# Fitting a minibinder to a bacterial nuclear transport factor 2 family protein

A site that mixes charged and hydrophobic side chains poses a chemical problem: a binder must cover the nonpolar patches without stranding charges away from water or a partner. The target here, a bacterial nuclear transport factor 2 family protein, presented such a mixture across its helices, strands and loops.

Target sequence: MKKFAMCATLLFLVTACGGDRISEVESVRREIQAALDRSTQATFNEDIEAYMAELPPDFTIKDESGEEITREKQKENILRDWSVILRTLHLVQTVDSVRINNGVAIVETSQRWEREMLRPDKSGTDIVLTTQRHRETWKQHNGKWYGYDIVELGGEIFINGQPYKP

Starting 67-residue minibinder: MKKVIRFKNTTIEKFSDGKVIITVDGEKTELENATFNDAYDYLFDTGPDYPFHAAREASMLKEEVEE

Predicted starting complex, target first:
């Protein structure tokens, strides 16, 4: 919208030098989105080995409460969580933004996860929707991007279309 | 000082001495030398509401520091 676009004609040569950084960020965004998509597929199919393959192999994972857990414990937690999900109806994880500094990517993501869950009293099932935003720290290990840390930014839970309230 | 997670009718309090107190609808359970993950195991085994587990899996639970 801007007559300033005409002033940028000569700056395009300088911007061309910066284009490698923009292309790098876009390439990293695509790789991280692909990793999230693989996690999504693993969760949808309840494929624990595919799920665990996306977790970093080189250190203990921290949960959203900041406590360290082992890979074995995380695997147990995931299998336990899946045991009360009859099926995933919809799951999407989206990279909203990426910043890169010294080989570390700070990523903001959005998640929507709709699943049919068995009530504890086995009287029926409910449709549970969670929506969530995260800030995640991603690093490469042996040429593959992994999510190392997650910071909760806010979310909601709905049961059968209604906000869940205590 | 303690670390606390609150979600609906459930509270998990972790104290610096390694004690964890889980409160569900006012009823308390104490674990010694425990972690939040030990509390999650207890809650799953005792049959709490699946919304707590759904929130945990979606990374919706948030720790607060109190006192």
């Amino acid at each position: 919208m801007k007559k300033f676009a005409m002033c940028a004609t000569l700056l395009f040569l300088v911007t061309a030098c910066g284009g490698d950084r923009i292309s790098e960020v876009e390439s990293v965004r695509r790789e991280i989105q692909a990793a999230l998509d693989r996690s999504t597929q693993a969760t949808f199919n309840e494929d624990i080995e595919a799920y665990m393959a996306e977790l970093p192999p080189d250190f203990t994972i921290k949960d959203e409460s900041g406590e360290e857990i082992t890979r074995e414990k995380q695997k147990e937690n995931i299998l336990r969580d899946w045991s009360v999900i009859l099926r995933t109806l919809h799951l999407v994880q989206t990279v909203d933004s990426v910043r890169i500094n010294n080989g570390v990517a700070i990523v903001e993501t959005s998640q929507r996860w709709e699943r049919e869950m068995l009530r504890p009293d086995k009287s029926g099932t409910d449709i549970v929707l969670t929506t969530q935003r995260h800030r995640e720290t991603w690093k490469q290990h042996n040429g593959k991007w992994y999510g190392y840390d997650i910071v909760e930014l806010g979310g909601e839970i709905f049961i059968n279309g209604q906000p869940y309230k205590p | 000082m303690k670390k606390v997670i609150r979600f609906k009718n459930t509270t998990i309090e972790k104290f610096s001495d390694g004690k964890v107190i889980i409160t569900v609808d006012g009823e308390k359970t104490e674990l010694e030398n425990a972690t939040f993950n030990d509390a999650y195991d207890y809650l799953f085994d005792t049959g709490p509401d699946y919304p707590f587990h759904a929130a945990r899996e979606a990374s919706m639970l948030k720790e607060e520091v109190e006192e």

All structures and outcomes described here were computed from models of the interface, not measured. Each candidate added binder mutations to the best design so far and was compared with it. Because mutations came in groups, explanations for individual ones are inferences.

## Candidate 1

With p.Tyr50Ile + p.Ala54Gly + p.Glu63Lys, predicted affinity was lower. Binder Tyr50 had lain against target Met117, Pro120 and Val128 and hydrogen-bonded to Asp126. Isoleucine cannot make that bond, and glycine may have loosened the helix, but the candidate could not be placed reliably.

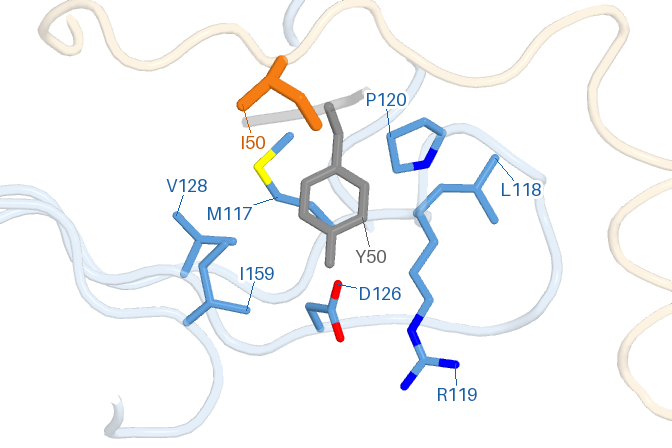
The p.Tyr50Ile site, with the old side chain gray, the new one orange, and target residues including Met117, Pro120 and Asp126 blue. Only one of the repeated predictions is pictured each time, with dashes for its possible hydrogen bonds; the text goes by what most predictions agree on, which may be fewer bonds.

## Candidate 2

The modelled interface deteriorated sharply with p.Phe36Asn + p.Arg56Asn + p.Lys62Asn. Binder Phe36 had rested on target Ser65, and binder Arg56 had formed a salt bridge with target Asp81. Short, neutral asparagine probably replaced neither interaction, though the new arrangement was uncertain.

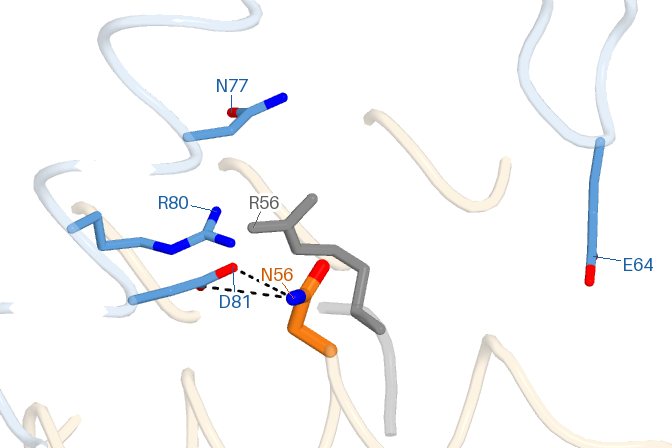
Mutation p.Arg56Asn beside target Asn77, Arg80 and Asp81.

## Candidate 3

For p.Phe44Ile + p.Arg56Asp + p.Glu63Ile, the predicted effect was strongly negative. No dependable complex emerged. Aspartate may have repelled target Asp81, while isoleucine removed the ring that had covered target Arg80 and Val84.

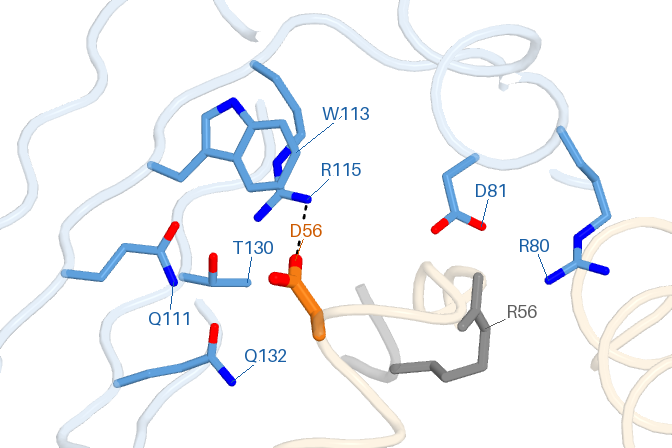
Mutation p.Arg56Asp with target Arg80, Asp81 and Arg115.

## Candidate 4

Combining p.Asn37Tyr + p.Ala54Tyr + p.Leu61Lys gave much lower predicted affinity. Binder Asn37 had hydrogen-bonded to target Asn77, and binder Ala54 had touched target Met117. Tyrosines might have crowded these helical positions, but no trustworthy model was available to show it.

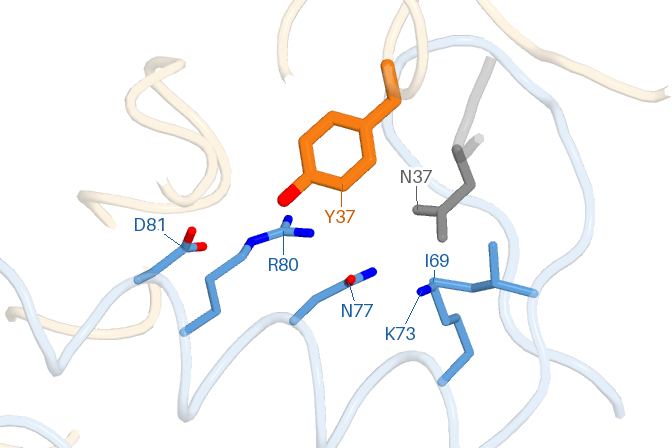
Mutation p.Asn37Tyr overlaid on the earlier pose, near target Ile69, Lys73 and Asn77.

## Candidate 5

The set p.Phe36Leu + p.Phe44Tyr + p.Arg56Gln had a negative predicted effect. Although fairly conservative, it removed the charge facing target Asp81 and added a hydroxyl to the ring beside target Val84. Either might have mattered; the new contacts remained unresolved.

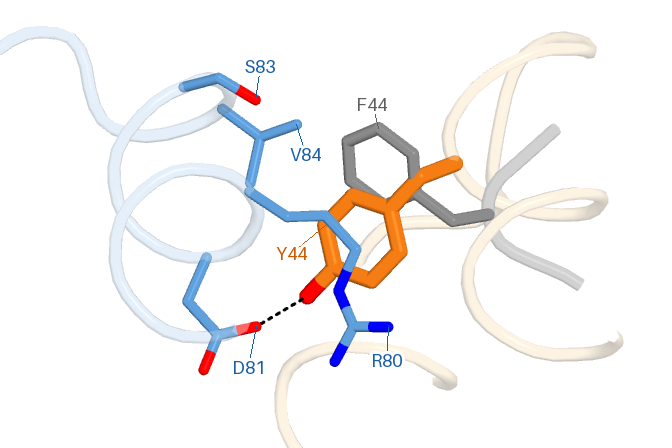
Mutation p.Phe44Tyr beside target Arg80 and Val84.

## Candidate 6

Predicted affinity was far lower for p.Lys14Ile + p.Tyr50Glu + p.Ala54Met, so the starting design stayed in place. Binder Ile14 could not keep lysine's salt bridge to target Glu67, and binder Glu50 may have repelled target Asp126. The binding geometry was too uncertain to check.

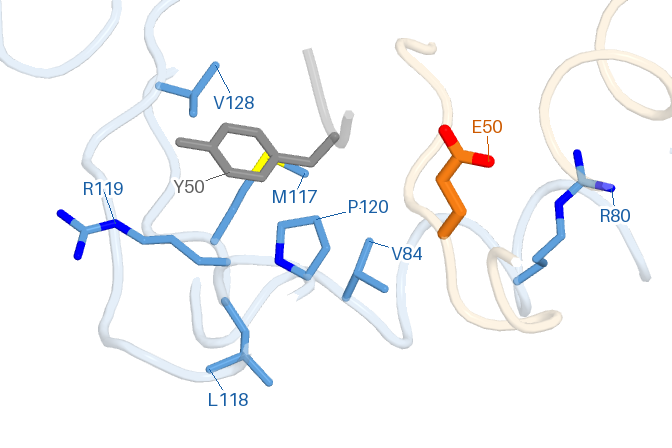
Mutation p.Tyr50Glu overlaid on the earlier pose, near target Met117, Pro120 and Val128.

## Candidate 7

With p.Lys8Glu + p.Phe44Trp + p.Pro51Leu, predicted affinity was higher, and all three mutations were carried forward. On the binder's first helix, Trp44 kept phenylalanine's contacts with target Arg80 and Val84 and added Asp81, suggesting that a broader ring suited this helical surface. Binder Glu8 hydrogen-bonded to target Tyr164, while binder Leu51 lay against that tyrosine as proline had.

The binder also shifted, gaining contact between its Ala54 and target Ile157 but losing its Arg56 salt bridge, so the benefit could not be assigned to one mutation.

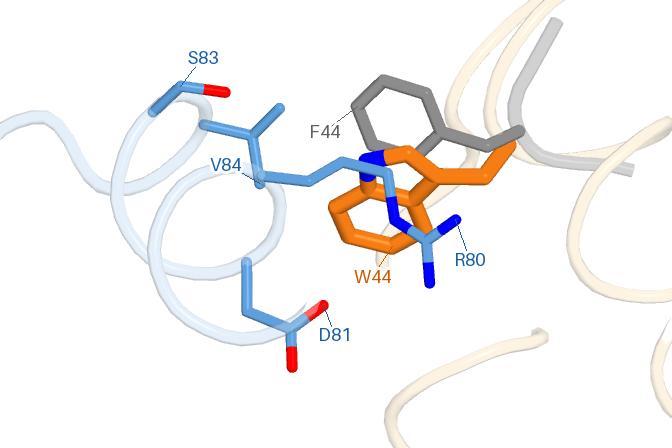
Mutation p.Phe44Trp beside target Arg80, Asp81 and Val84.

## Candidate 8

After p.Tyr40Phe + p.Phe52Tyr + p.Glu57Ser, the modelled interface deteriorated greatly. Binder Glu57 had paired with target Arg115, whereas the two aromatic residues had made little contact. Serine probably fell short of that arginine, although no clear placement was obtained.

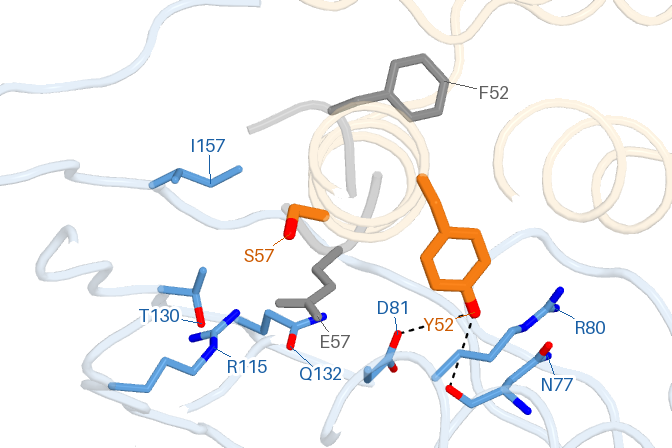
Mutations p.Glu57Ser + p.Phe52Tyr with target Arg80, Arg115 and Gln132.

## Candidate 9

The predicted effect of p.Trp44Phe + p.Pro48Asn + p.Ser59Leu was strongly negative. Binder Trp44 and the loop residue Pro48 had both covered target Val84. A smaller ring and a polar, more flexible loop may have eroded that cover, but the complex could not be modelled with confidence.

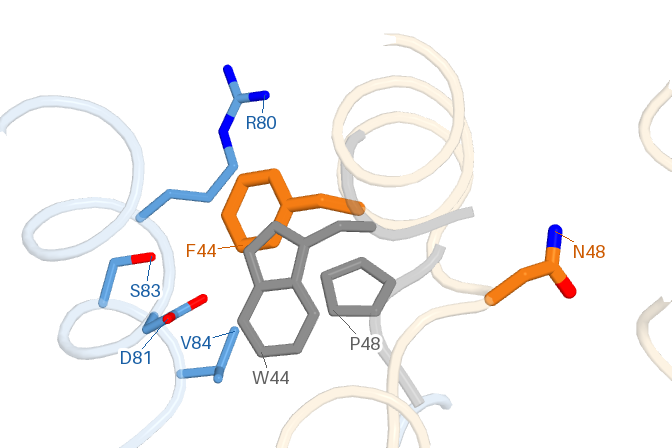
Mutations p.Trp44Phe + p.Pro48Asn near target Arg80 and Val84.

## Candidate 10

Introducing p.Asn37Gln + p.Ala54Met + p.Glu57Gln improved the modelled interface greatly, making this the best design so far. In a shifted pose, the binder's longer Gln37 reached target Ile69 and hydrogen-bonded to Asn77. Binder Met54 traded alanine's contact with target Ile157 for the hydrophobic pair Met117 and Val128. Binder Gln57 replaced the salt bridge to target Arg115 with a hydrogen bond, perhaps at a smaller cost in shedding water.

Met54 had also appeared in candidate 6, a reminder that a losing combination does not condemn each member.

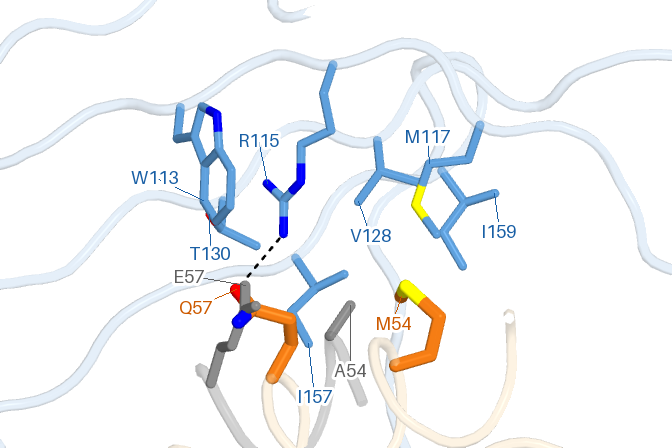
Mutations p.Glu57Gln + p.Ala54Met with target Arg115, Met117 and Val128.

## Candidate 11

Predicted affinity was much lower with p.Arg6Lys + p.Trp44Phe + p.Met60Tyr. Binder Met60 had nestled against the target's strands. Tyrosine gained a hydrogen bond to the backbone of target Thr131 but lost Thr130, Glu152 and Glu156, suggesting that a rigid ring fitted less well. Binder Lys6 lost arginine's contact with target Pro166, while binder Phe44 still met target Arg80.

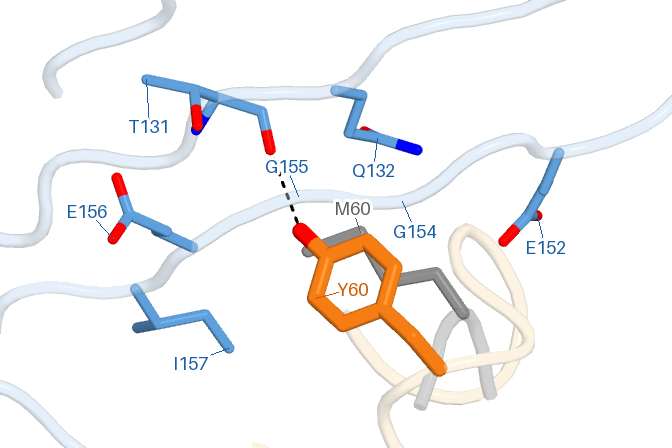
Mutation p.Met60Tyr among target Thr131, Gln132 and Ile157.

## Candidate 12

The combination p.Glu8Tyr + p.Tyr40Trp + p.Arg56Glu had a large negative predicted effect. Binder Arg56 had by then regained its salt bridge to target Asp81; glutamate made no lasting contact, consistent with repulsion. Binder Tyr8 met target Tyr164 and Pro166, but the pose moved and binder Phe7 lost target Ile159 and Tyr164. Binder Trp40 only grazed target Glu64.

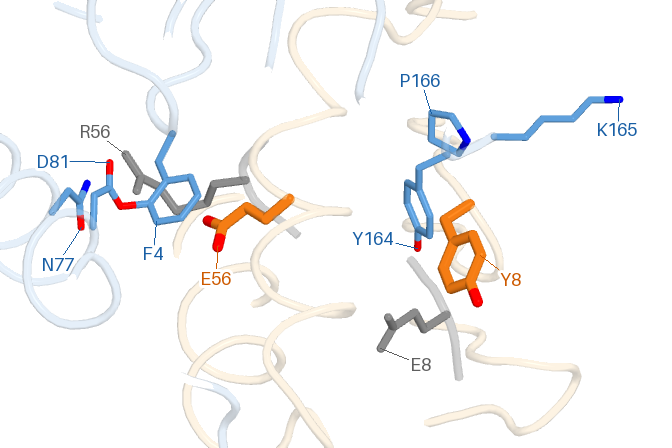
Mutations p.Arg56Glu + p.Glu8Tyr with target Asp81, Tyr164 and Pro166.

## Candidate 13

The modelled interface deteriorated markedly with p.Glu8Asn + p.Phe52Val + p.Met60Asn. Binder Val52 lost the ring's contacts with target Asn77 and Arg80, and binder Asn60 gave up methionine's strand contacts, touching only target Pro166. Binder Asn8 kept the backbone bond to target Tyr164, so lost packing seemed the likelier cause.

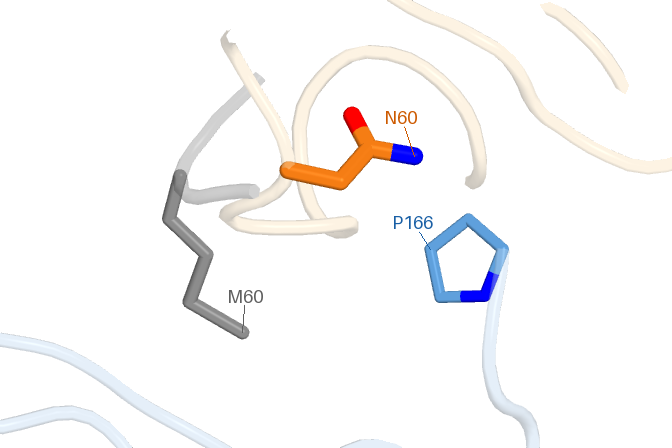
Mutation p.Met60Asn near target Pro166, with the old binder overlaid on the new pose.

## Candidate 14

For p.Asp49Glu + p.Leu61Phe + p.Lys62Ile, the predicted effect was positive, and all three were kept. Binder Phe61 retained leucine's contacts with target Ile157, Tyr164 and Pro166 and added Glu156. Binder Ile62 settled against target Glu64, which lysine had only brushed. This packing plausibly outweighed the binder's looser contact with target Val84 and the loss of its Lys14 salt bridge.

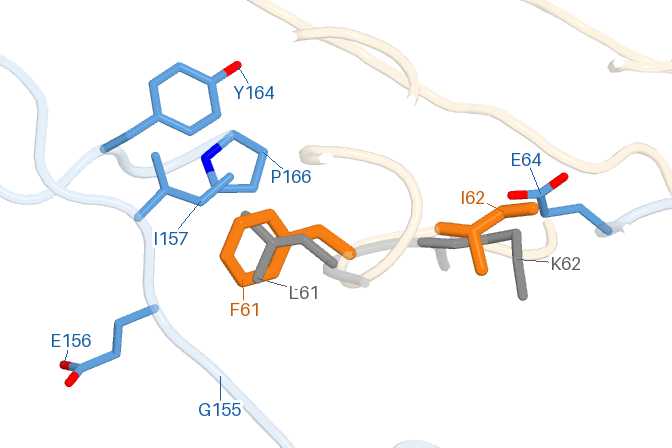
Mutations p.Leu61Phe + p.Lys62Ile with target Glu64, Ile157 and Tyr164.

## Candidate 15

With p.Phe7Tyr + p.Glu8Ala + p.Phe52Ile, predicted affinity was far lower. Binder Tyr7 and Ala8 preserved the earlier contacts around target Tyr164. Binder Ile52, like valine before it, lost target Asn77 and Arg80, suggesting that a branched aliphatic side chain could not stand in for the ring.

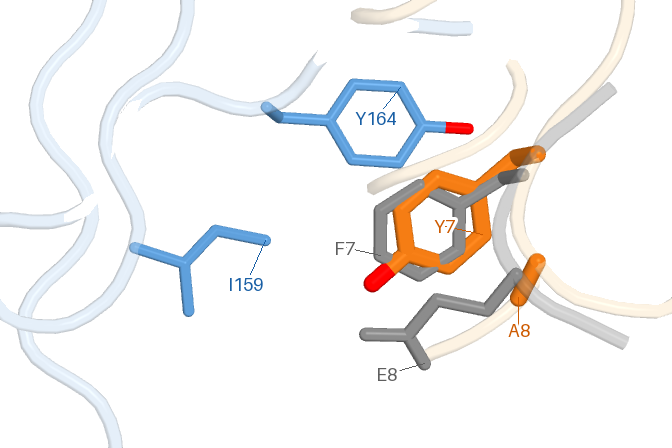
Mutations p.Phe7Tyr + p.Glu8Ala beside target Ile159 and Tyr164.

## Candidate 16

The predicted effect of p.Arg6Met + p.Lys14Ala + p.Arg56Phe was negative. Binder Phe56 lay against target Asn77 and Asp81 but offered no salt bridge, so bulk apparently did not replace charge. Binder position 6 also lost its backbone bond to target Tyr164, while position 14 remained peripheral.

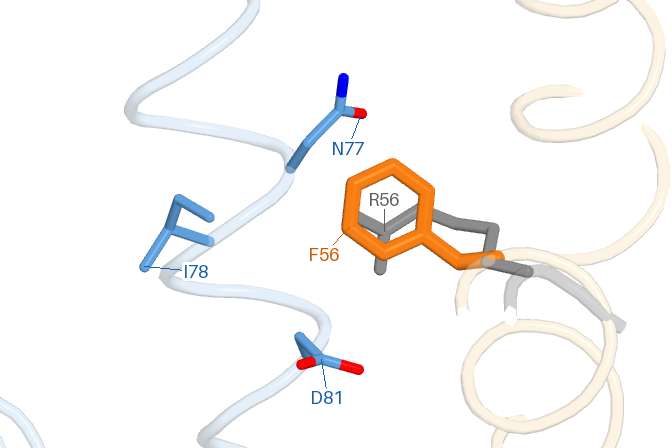
Mutation p.Arg56Phe beside target Asn77 and Asp81.

## Candidate 17

Under p.Asp41Asn + p.Trp44Pro + p.Arg56Asn, the modelled interface deteriorated severely. Binder Asp41 had formed salt bridges with target Lys73 and Arg80; asparagine managed only a hydrogen bond to Arg80. Binder Asn56 scarcely reached target Asp81. Binder Pro44 lost tryptophan's packing and may have distorted the helix.

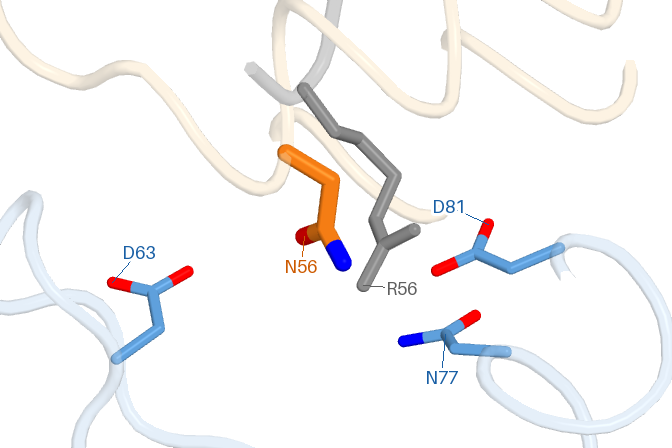
Mutation p.Arg56Asn with target Asp63, Asn77 and Asp81.

## Candidate 18

Predicted affinity was much lower after p.Asp41Gly + p.Glu49Met + p.Phe61Asn. These mutations removed both the charge facing target Lys73 and Arg80 and the ring against target Ile157 and Tyr164. Either loss could have contributed, but no reliable arrangement was found.

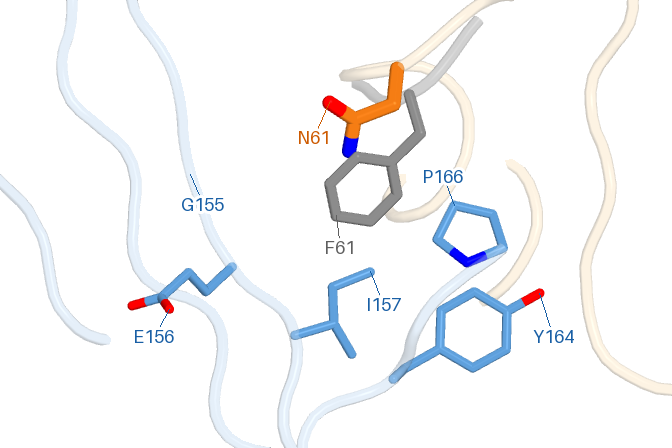
Mutation p.Phe61Asn overlaid on the earlier pose, near target Ile157, Tyr164 and Pro166.

## Candidate 19

The set p.Lys14Asn + p.Gln37His + p.Phe61Lys had a negative predicted effect. Binder Lys61 gained a salt bridge to target Glu156 and a bond to the Gly155 backbone, but abandoned the ring's hydrophobic contacts. Binder His37 bonded to target Asp63 and Glu67 instead of Asn77, and binder Asn14 made little contact. The new polar interactions apparently did not repay the losses.

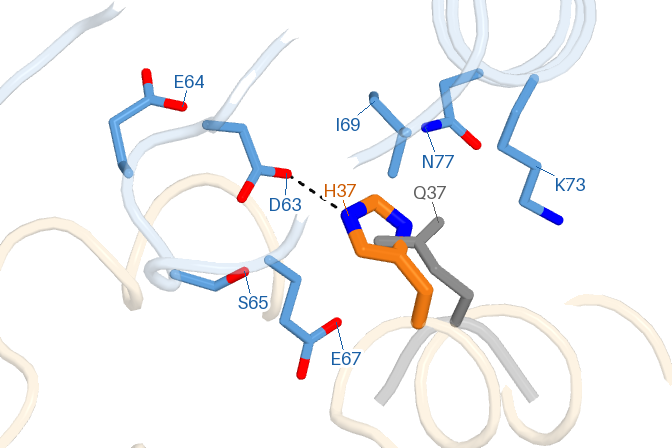
Mutation p.Gln37His among target Asp63, Glu67, Ile69 and Asn77.

## The resulting design

Candidate 14 was the best overall, with far higher predicted affinity than the start and a confidently modelled interface. It carried p.Lys8Glu + p.Asn37Gln + p.Phe44Trp + p.Asp49Glu + p.Pro51Leu + p.Ala54Met + p.Glu57Gln + p.Leu61Phe + p.Lys62Ile.

Final sequence: MKKVIRFENTTIEKFSDGKVIITVDGEKTELENATFQDAYDYLWDTGPEYLFHMARQASMFIEEVEE

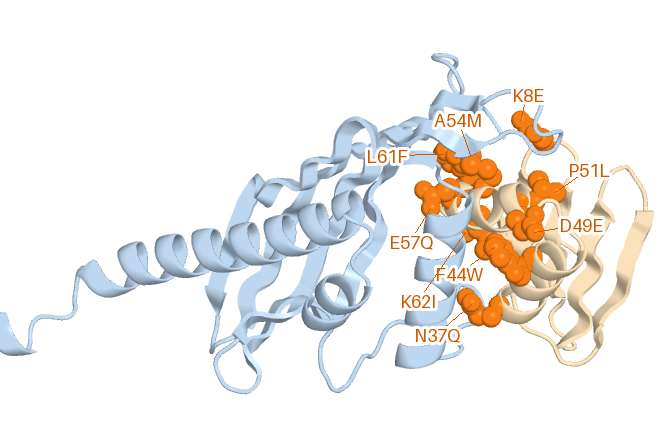
The final complex, with the target pale blue, the binder pale orange and side chains that differ from the start as orange spheres.

## What this target wants from a binder

Against the target's helical surface, the predictions favored complementary charges flanked by rings: binder Asp41 opposite target Lys73 and Arg80, binder Arg56 opposite target Asp81, and binder Trp44 and Phe52 against target Arg80. Long, neutral amides suited binder positions 37 and 57, reaching target Asn77 and Arg115 respectively.

Across the target's strands and adjoining loops, they favored flexible methionines at binder positions 54 and 60, binder Tyr50 bonded to target Asp126, and binder Phe61 over target Ile157, Tyr164 and Pro166.

Although no mutation was tested alone, the predictions argued against removing the binder's charges at 41 and 56, shrinking its rings at 44, 50 and 52, or exchanging its nonpolar packing at 60 and 61 for polar contacts.